The target is a 2Fe-2S iron-sulfur cluster-binding protein from Algiphilus sp.

Target sequence: MGKVIFIEADGNSRCLEAAEGQNLMQCAVDHLLPGIAGDCGGCCSCATCHAYVDPGWLAAAGVAGEEEQLMIEGAIEPQPNSRLLCQITMSKALDGVVIHLPEPAL

Starting nanobody, numbered sequentially rather than by an antibody scheme: QVQLQESGGGLVQAGGSLRLSCAASGTSSDILYDGWYRQAPGKQREWVAGINFYGVPSYADFVKGRFTISRDNAKNTVFLQMNSLKPEDTAVYYCNRISREDDGVPGPWGKGTQVTVSS

The two are predicted to dock like this:
């Protein structure tokens, strides 16, 4: 199990646990975090799982692939630290990772 | 009996420095995250900085290298060193702790400490 710290757009934070091998979108959706809709069926179609990886954790999270980068371009307010949470899998290297959630959509 | 108490706020001129302290008392299990937050009148509380279980810090973009969070585990105290303060940093500052026993939810908020930066 690894710890994920989610910083919500309203200033609240949550610390949730994800199993090694669990993607971070599923962790967030399972706990009903705002800002993550989570429709990913494993084919990188979920721009709705867009979030921001804290700059100090970018190396551990890895580089977004070309498919993910194209989906991120369709997200609201993409930034250099944008990732799709369905493409980030919990590992020991990510234990303690900080993820910033965008403003929830209506 | 876990309590967090913020201190170190005050009135300071723009460009000045303050060091905020967050003293925790009582017994807790694993500390997962300690954070500093602020709330200006009429605004939503916003995250400022945090430090995870491993001591890895994170900062909001508006900090821009001006603040440093640290934790002294022996004293069970979290600090926020605030340099190059600007009038827009004026707010009540809160610390908050997430412990494993709280199911990943932040504990109760304290009264905070007022920081006022004059121009």
């Amino acid at each position: 199990m690894g710890k994920v710290i989610f910083i919500e757009a309203d200033g609240n934070s949550r610390c949730l646990e994800a199993a090694e091998g669990q993607n971070l979108m599923q962790c967030a959706v399972d706990h009903l975090l705002p800002g993550i809709a989570g429709d990913c069926g494993g084919c990188c179609s979920c721009a709705t799982c867009h979030a921001y990886v804290d700059p100090g954790w970018l190396a551990a999270a890895g580089v977004a692939g070309e498919e993910e980068q194209l989906m991120i371009e369709g997200a609201i307010e993409p930034q250099p630290n944008s990732r799709l949470l369905c493409q980030i899998t919990m590992s020991k290297a990510l234990d303690g990772v900080v993820i910033h959630l965008p403003e929830p959509a209506l | 009996q876990v309590q967090l108490q913020e201190s170190g706020g005050g009135l300071v001129q723009a460009g000045g420095s303050l060091r905020l302290s967050c003293a925790a008392s009582g017994t807790s299990s694993d500390i997962l995250y300690d954070g500093w937050y602020r709330q200006a009148p009429g605004k939503q509380r916003e995250w400022v900085a945090g430090i995870n279980f491993y001591g890895v810090p994170s900062y909001a973009d508006f900090v821009k290298g001006r603040f440093t969070i640290s934790r002294d585990n022996a004293k069970n105290t979290v600090f926020l060193q605030m340099n190059s303060l600007k009038p827009e940093d004026t707010a009540v500052y809160y610390c908050n702790r997430i412990s494993r026993e709280d199911d990943g939810v932040p504990g109760p908020w304290g009264k905070g400490t007022q920081v006022t930066v004059s121009s």

All structures and binding changes described here were predicted by computation, not measured at the bench.

## Trial 1: Y33R, S58R, G104S

In the starting nanobody, Y33 of CDR1 lay against target I5 and I7, S58 of CDR2 hydrogen-bonded to target D54, and the G104 backbone in CDR3 bonded to target R14 and C15. Substituting all three was predicted to weaken binding greatly. The variant could not be placed reliably; a charge against two isoleucines was one plausible cause.

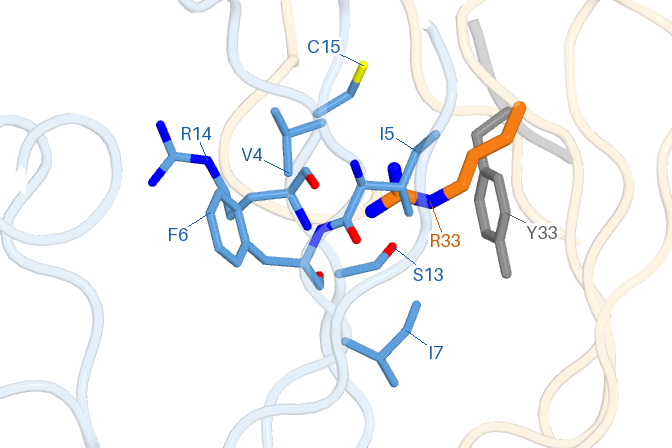
Y33R on the earlier pose near target I5 and I7, with the old side chain gray, the new one orange and target residues blue. Throughout, dashed lines are the polar contacts of just the one model drawn; the description keeps to bonds found in a majority of the models.

## Trial 2: Y33R, Y54Q, V56A, I98P

Y33R returned with three other substitutions. In CDR2, Y54 hydrogen-bonded to target D95 and V56 grazed target W57, while I98 of CDR3 covered target S13 to C15. The variant ranked far worse than its parent, the best design so far, and had no dependable pose. Arginine at 33 was again suspect, as was proline, which may have distorted the base of CDR3.

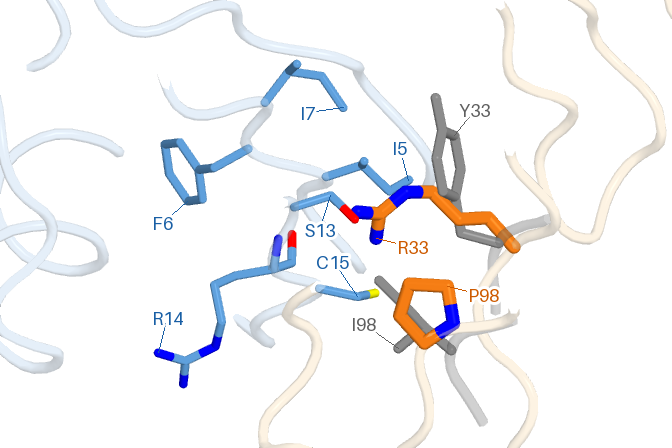
Y33R and I98P laid onto the earlier pose, near target I5, I7 and S13 to C15.

## Trial 3: R100K

R100 in CDR3 formed a salt bridge with target E17, close to the like charge of target K3. Lysine here was expected to reduce affinity, and its binding mode was uncertain. Since the charge was preserved, arginine's reach or its broad hydrogen-bonding head probably mattered.

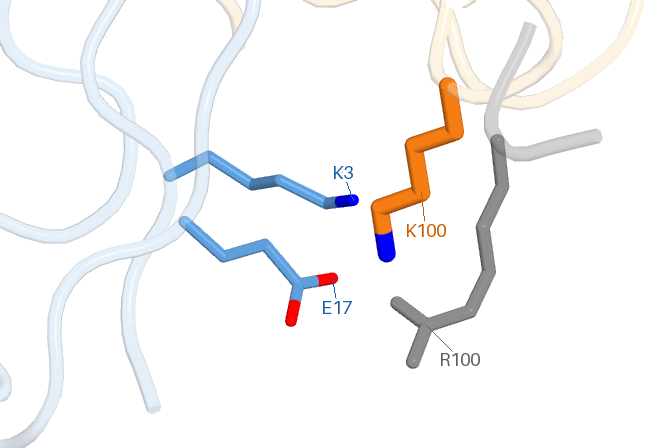
R100K with target K3 and E17.

## Trial 4: V105R

V105, also in CDR3, only brushed target R14. With arginine the modelled interface improved, and this variant became the parent. R105 lay against target R14 despite their like charges, and nanobody D102 gained a backbone hydrogen bond to target K3. Arginines can stack, but the benefit may equally have come from the loop resettling.

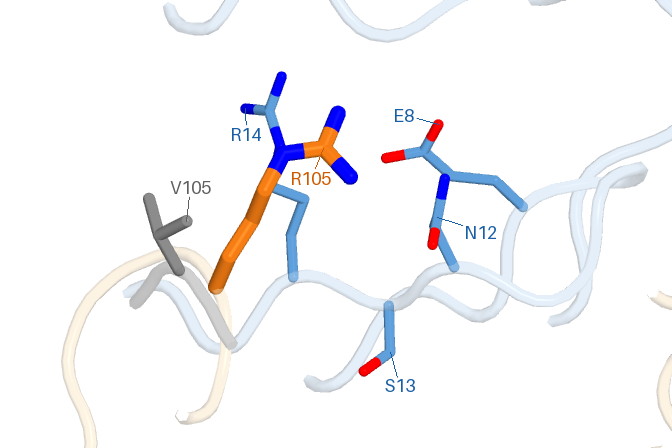
V105R with target E8, N12, S13 and R14.

## Trial 5: Y54I, S58Y, R100E, G104D

In the new parent, Y54 rested on target W57, and S58 bonded to target D54 beside P55. R100 paired with target D95 and made a backbone hydrogen bond to target K3, while G104 bonded backbone to backbone with target C15. The modelled interface deteriorated sharply, leaving no trustworthy pose. Glutamate at 100 would face an aspartate, a likely penalty, though it was not tested alone.

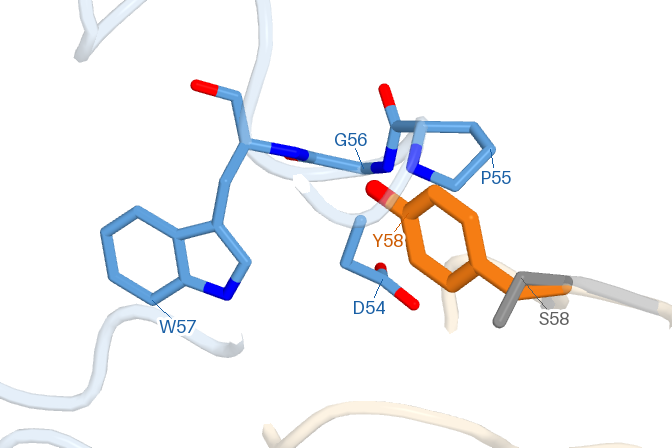
S58Y laid onto the earlier pose, beside target D54 to W57.

## Trial 6: Y54E, S58D, I98T, D103L

Y54 and S58 met the target's D54 to W57 loop, I98 lay on target I5 and C15, and D103 skimmed that cysteine. This combination ranked worse, and the nanobody docked differently. D58 now formed a salt bridge with target K3, T98 and L103 touched target H100, and E54 scarcely reached target N12. Acidic side chains near target D54 may have discouraged the original arrangement.

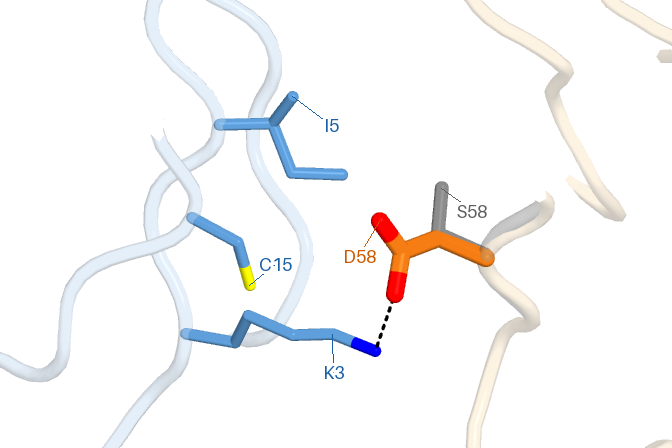
S58D, with the old binder laid onto the new pose, near target K3, I5 and C15.

## Trial 7: Y33L, N96S, G104V

Y33 now contacted target I7 and V98, N96 at the base of CDR3 lightly touched target S13, and G104 held the backbone of target C15. Together the substitutions were predicted to weaken binding severely. No convincing complex emerged, so the cause remained open, although a branched valine might have strained the backbone at 104.

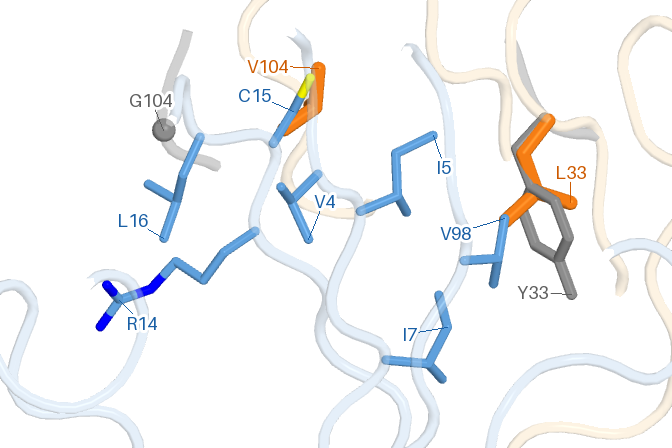
Y33L and G104V laid onto the earlier pose, near target I7, V98, R14 and C15.

## Trial 8: R100I

R100, which linked target K3 and D95, was replaced on its own. A large reduction in affinity was expected, and the pose became unreliable. Isoleucine cannot form the salt bridge, and with the lysine result this suggested a preference for arginine itself.

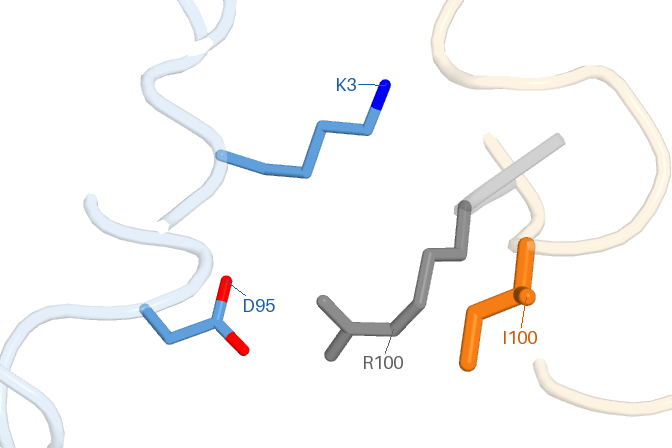
R100I laid onto the earlier pose, with target K3 and D95.

## Trial 9: L32G, S58T, I98K, P106A

L32 of CDR1 sat against target K3 and I5, next to I98 on target I5 and C15. S58 bonded to target D54, and P106 in CDR3 grazed target S13. The variant ranked far worse and found no settled pose. Removing the leucine and charging its neighbour probably stripped the hydrophobic cover from target I5.

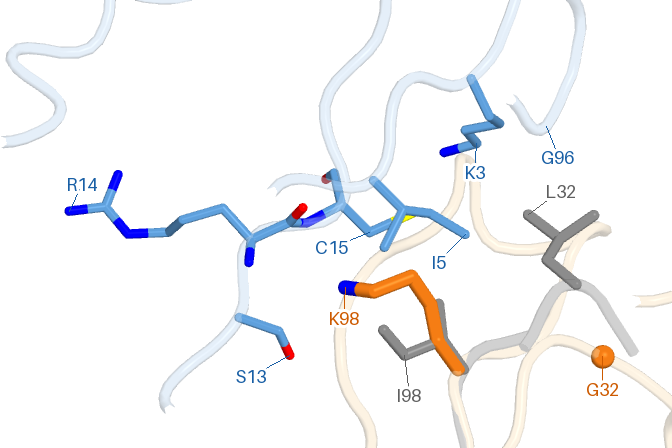
I98K and L32G laid onto the earlier pose, near target K3, I5 and C15.

## Trial 10: N52K, Y54L, V56Q, R100P

In CDR2, N52 lightly touched target D54, G56 and W57, Y54 leaned on that tryptophan, and V56 met target G56. R100 bridged to target D95. Binding was predicted to weaken markedly, with no credible placement. Losing R100 could have been enough, so little could be learned about CDR2.

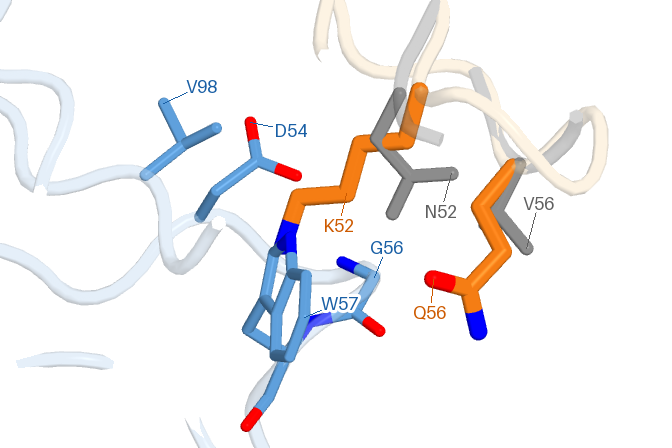
N52K and V56Q laid onto the earlier pose, near target D54, G56 and W57.

## Trial 11: N96Q

N96 made only glancing contact with target S13. Lengthening it by a methylene made the modelled interface deteriorate drastically, and the pose was no longer well defined. So slight a contact did not explain the result; asparagine may help support CDR3 in a space too tight for glutamine.

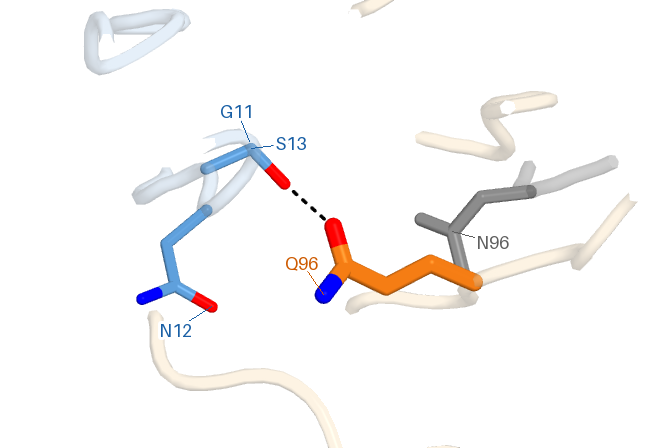
N96Q with target G11, N12 and S13.

## Trial 12: Y33L, V56S, D103G, G104D

Y33 lay on target I7 and V98, and V56 on target G56. D103 skimmed target C15, whose backbone bonded to G104. This set was expected to enhance affinity and was carried forward.

L33 fitted against target I5 and V98, S56 had no persistent contact, and G103 still brushed target C15. D104 kept the backbone bond, adding a salt bridge to target R14 and contact with target L16. Framework Q44 gained a hydrogen bond to target E103, while nanobody D102 lost its bond to target K3.

Moving the acid along CDR3 plausibly brought it within reach of target R14, with glycine easing the turn, but no substitution was isolated. Y33L and G104D had both appeared in poorly ranked variants, a reminder that a combination says little about each member.

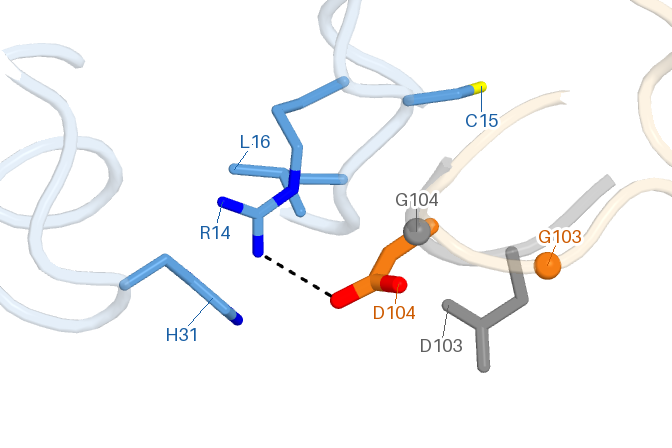
G104D and D103G with target R14, C15, L16 and H31.

## Trial 13: F53Y, G103V, R105H

F53 in CDR2 rested on target W57, G103 skirted target C15, and R105 lay along target R14. The new variant ranked far below the parent. Neither Y53 nor H105 held a lasting contact, and V103 only grazed target K3 and C15. The bond from Q44 to target E103 and the contact of R100 with target K3 also disappeared, suggesting a general loosening.

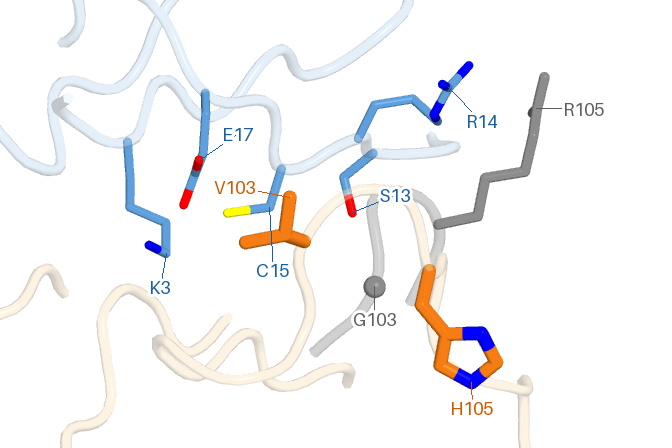
R105H and G103V near target K3, R14, C15 and E17.

## Trial 14: F53Q, P57T, G107N

F53 touched target W57, whereas P57 in CDR2 and G107 in CDR3 had no regular partner. These substitutions were predicted to strengthen binding, giving the next parent. Q53 hydrogen-bonded to the backbone of target D95, while T57 and N107 stayed clear of the target. The new bond was the most visible explanation, though the other two could have helped by reshaping their loops.

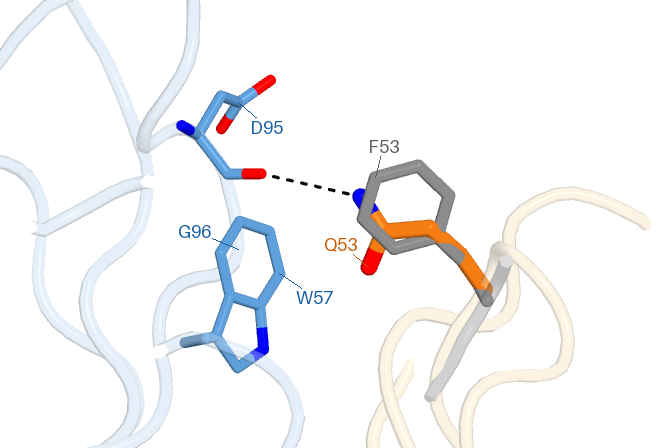
F53Q with target W57, D95 and G96.

## Trial 15: L32I, Y54F, R100K, R105S

L32 covered target K3 and I5, Y54 met target W57, and R100 lay along target K3 while pairing with target D95. R105 no longer had a consistent contact. Although mostly conservative, the changes were expected to reduce affinity substantially, and no reliable pose was found. R100K, already unfavourable alone, was the leading suspect.

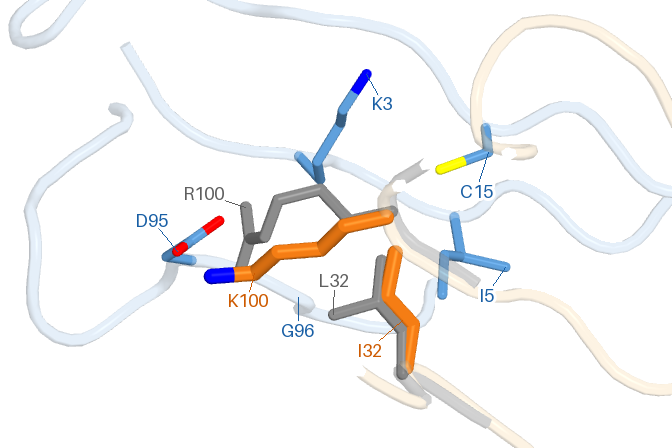
L32I and R100K laid onto the earlier pose, near target K3, I5 and D95.

## Trial 16: L32V, N52L, Q53V, Y54G

Here L32, on target K3 and I5, changed with three CDR2 residues: N52 near target G56 and W57, Q53 bonded to target D95, and Y54 on target W57. The modelled interface deteriorated badly, and the docking was uncertain. Losing both the glutamine amide and the tyrosine ring probably left CDR2 little to hold with.

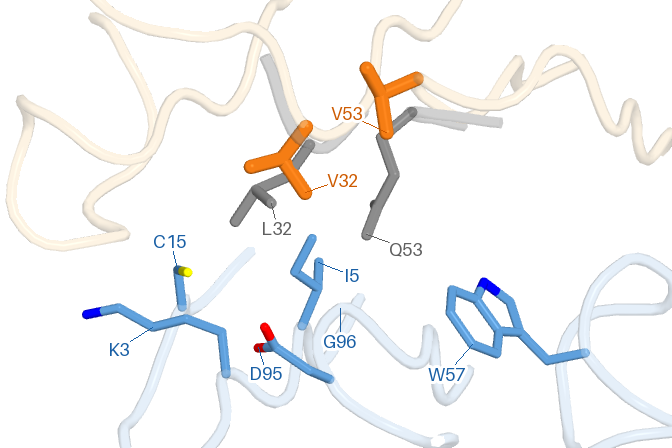
L32V and Q53V laid onto the earlier pose, near target K3, I5, W57 and D95.

## Trial 17: G103I

G103 had only marginal contact with target C15. Isoleucine alone ranked far worse and gave no clear binding mode. As in the G103V combination, a branched hydrophobic side chain may have hindered the turn that presents D104; aspartate had been accommodated here earlier, so size alone seemed an unlikely cause.

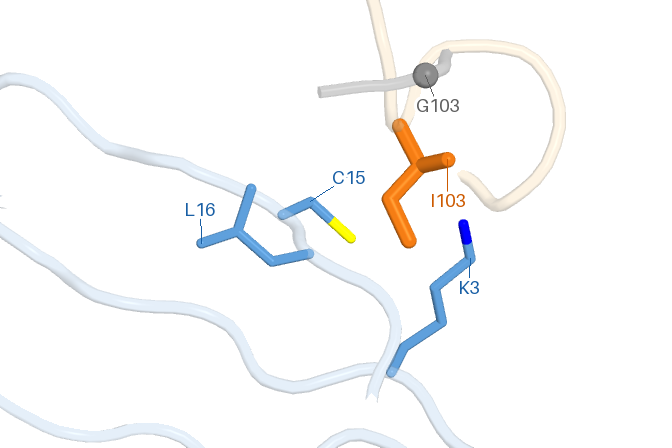
G103I laid onto the earlier pose, with target K3, C15 and L16.

## Trial 18: N52V

N52 sat at the fringe of target G56 and W57. Valine was predicted to weaken binding. Yet V52 and Q53 both settled against target W57, and L33 gained contact with target I7. The added contacts did not account for the loss; perhaps the polar asparagine helped shape CDR2.

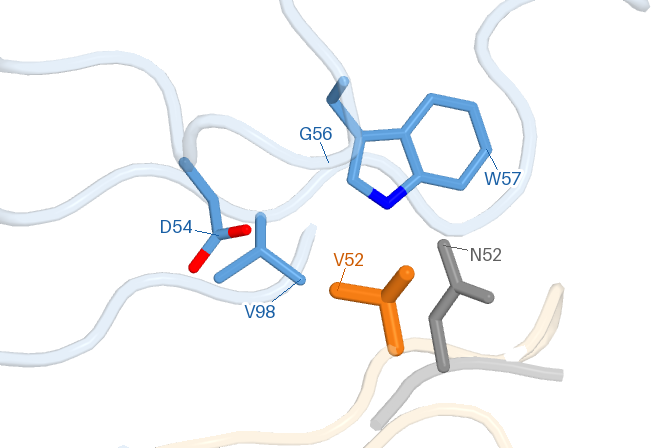
N52V with target D54, G56, W57 and V98.

## Trial 19: L33M, Q53H, G103V

L33 lay on target I5 and V98, Q53 bonded to the backbone of target D95, and G103 brushed target C15. The variant was expected to reduce affinity considerably. M33 additionally reached target I7, H53 traded the hydrogen bond for contact with target W57, and V103 grazed target K3, C15 and E17. The lost bond and the branched residue at 103 were both plausible causes.

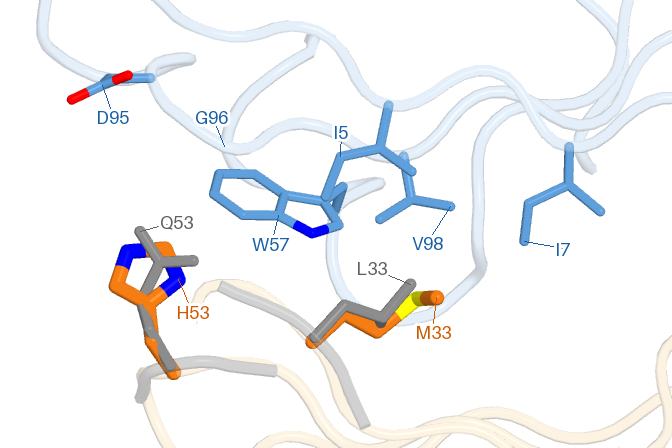
L33M and Q53H near target I5, I7, W57, D95 and V98.

## The final design

The best design came from trial 14 and carried Y33L, F53Q, V56S, P57T, D103G, G104D, V105R and G107N. It ranked far better than the start, with moderate confidence in its predicted interface.

Final sequence: QVQLQESGGGLVQAGGSLRLSCAASGTSSDILLDGWYRQAPGKQREWVAGINQYGSTSYADFVKGRFTISRDNAKNTVFLQMNSLKPEDTAVYYCNRISREDGDRPNPWGKGTQVTVSS

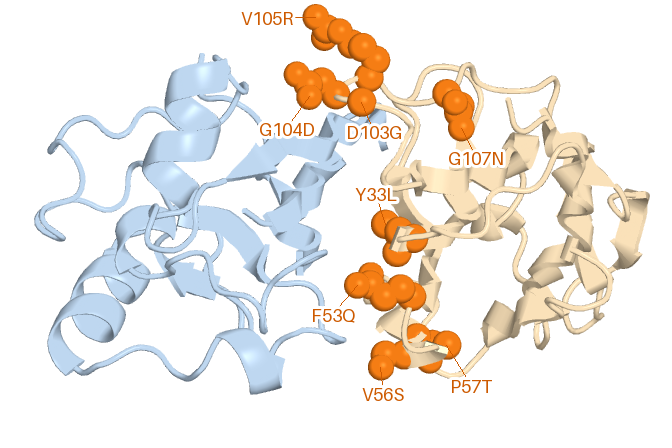
The final complex, with the target pale blue, the nanobody pale orange and side chains that differ from the start as orange spheres.

The predictions favored hydrophobic cover for the target's exposed strands: nanobody L32, L33 and I98 around target I5, V98 and C15, and framework W47 on target I7 and H100. Framework Y37, Q44, R45 and W109 held the target's D10 to N12 turn, with Q44 also bonding to target E103, though these positions were never varied.

Around that core, the models favored arginine at 100, against target K3 and D95, and asparagine at 52 and 96, each supported by single substitutions. Evidence from combinations pointed to glutamine at 53 for the backbone of target D95, tyrosine at 54 for target W57, and a small hydroxyl side chain at 58 for target D54. It also supported glycine at 103 followed by aspartate at 104, which touched target L16 in the final model, although its salt bridge to target R14 did not persist. Arginine at 105 helped when introduced but ended without a steady contact.

The predictions argued against replacing R100, even with lysine, and against branched hydrophobic residues at 103 or 52. Less directly, they disfavored charges on the hydrophobic patch at 33 or 98.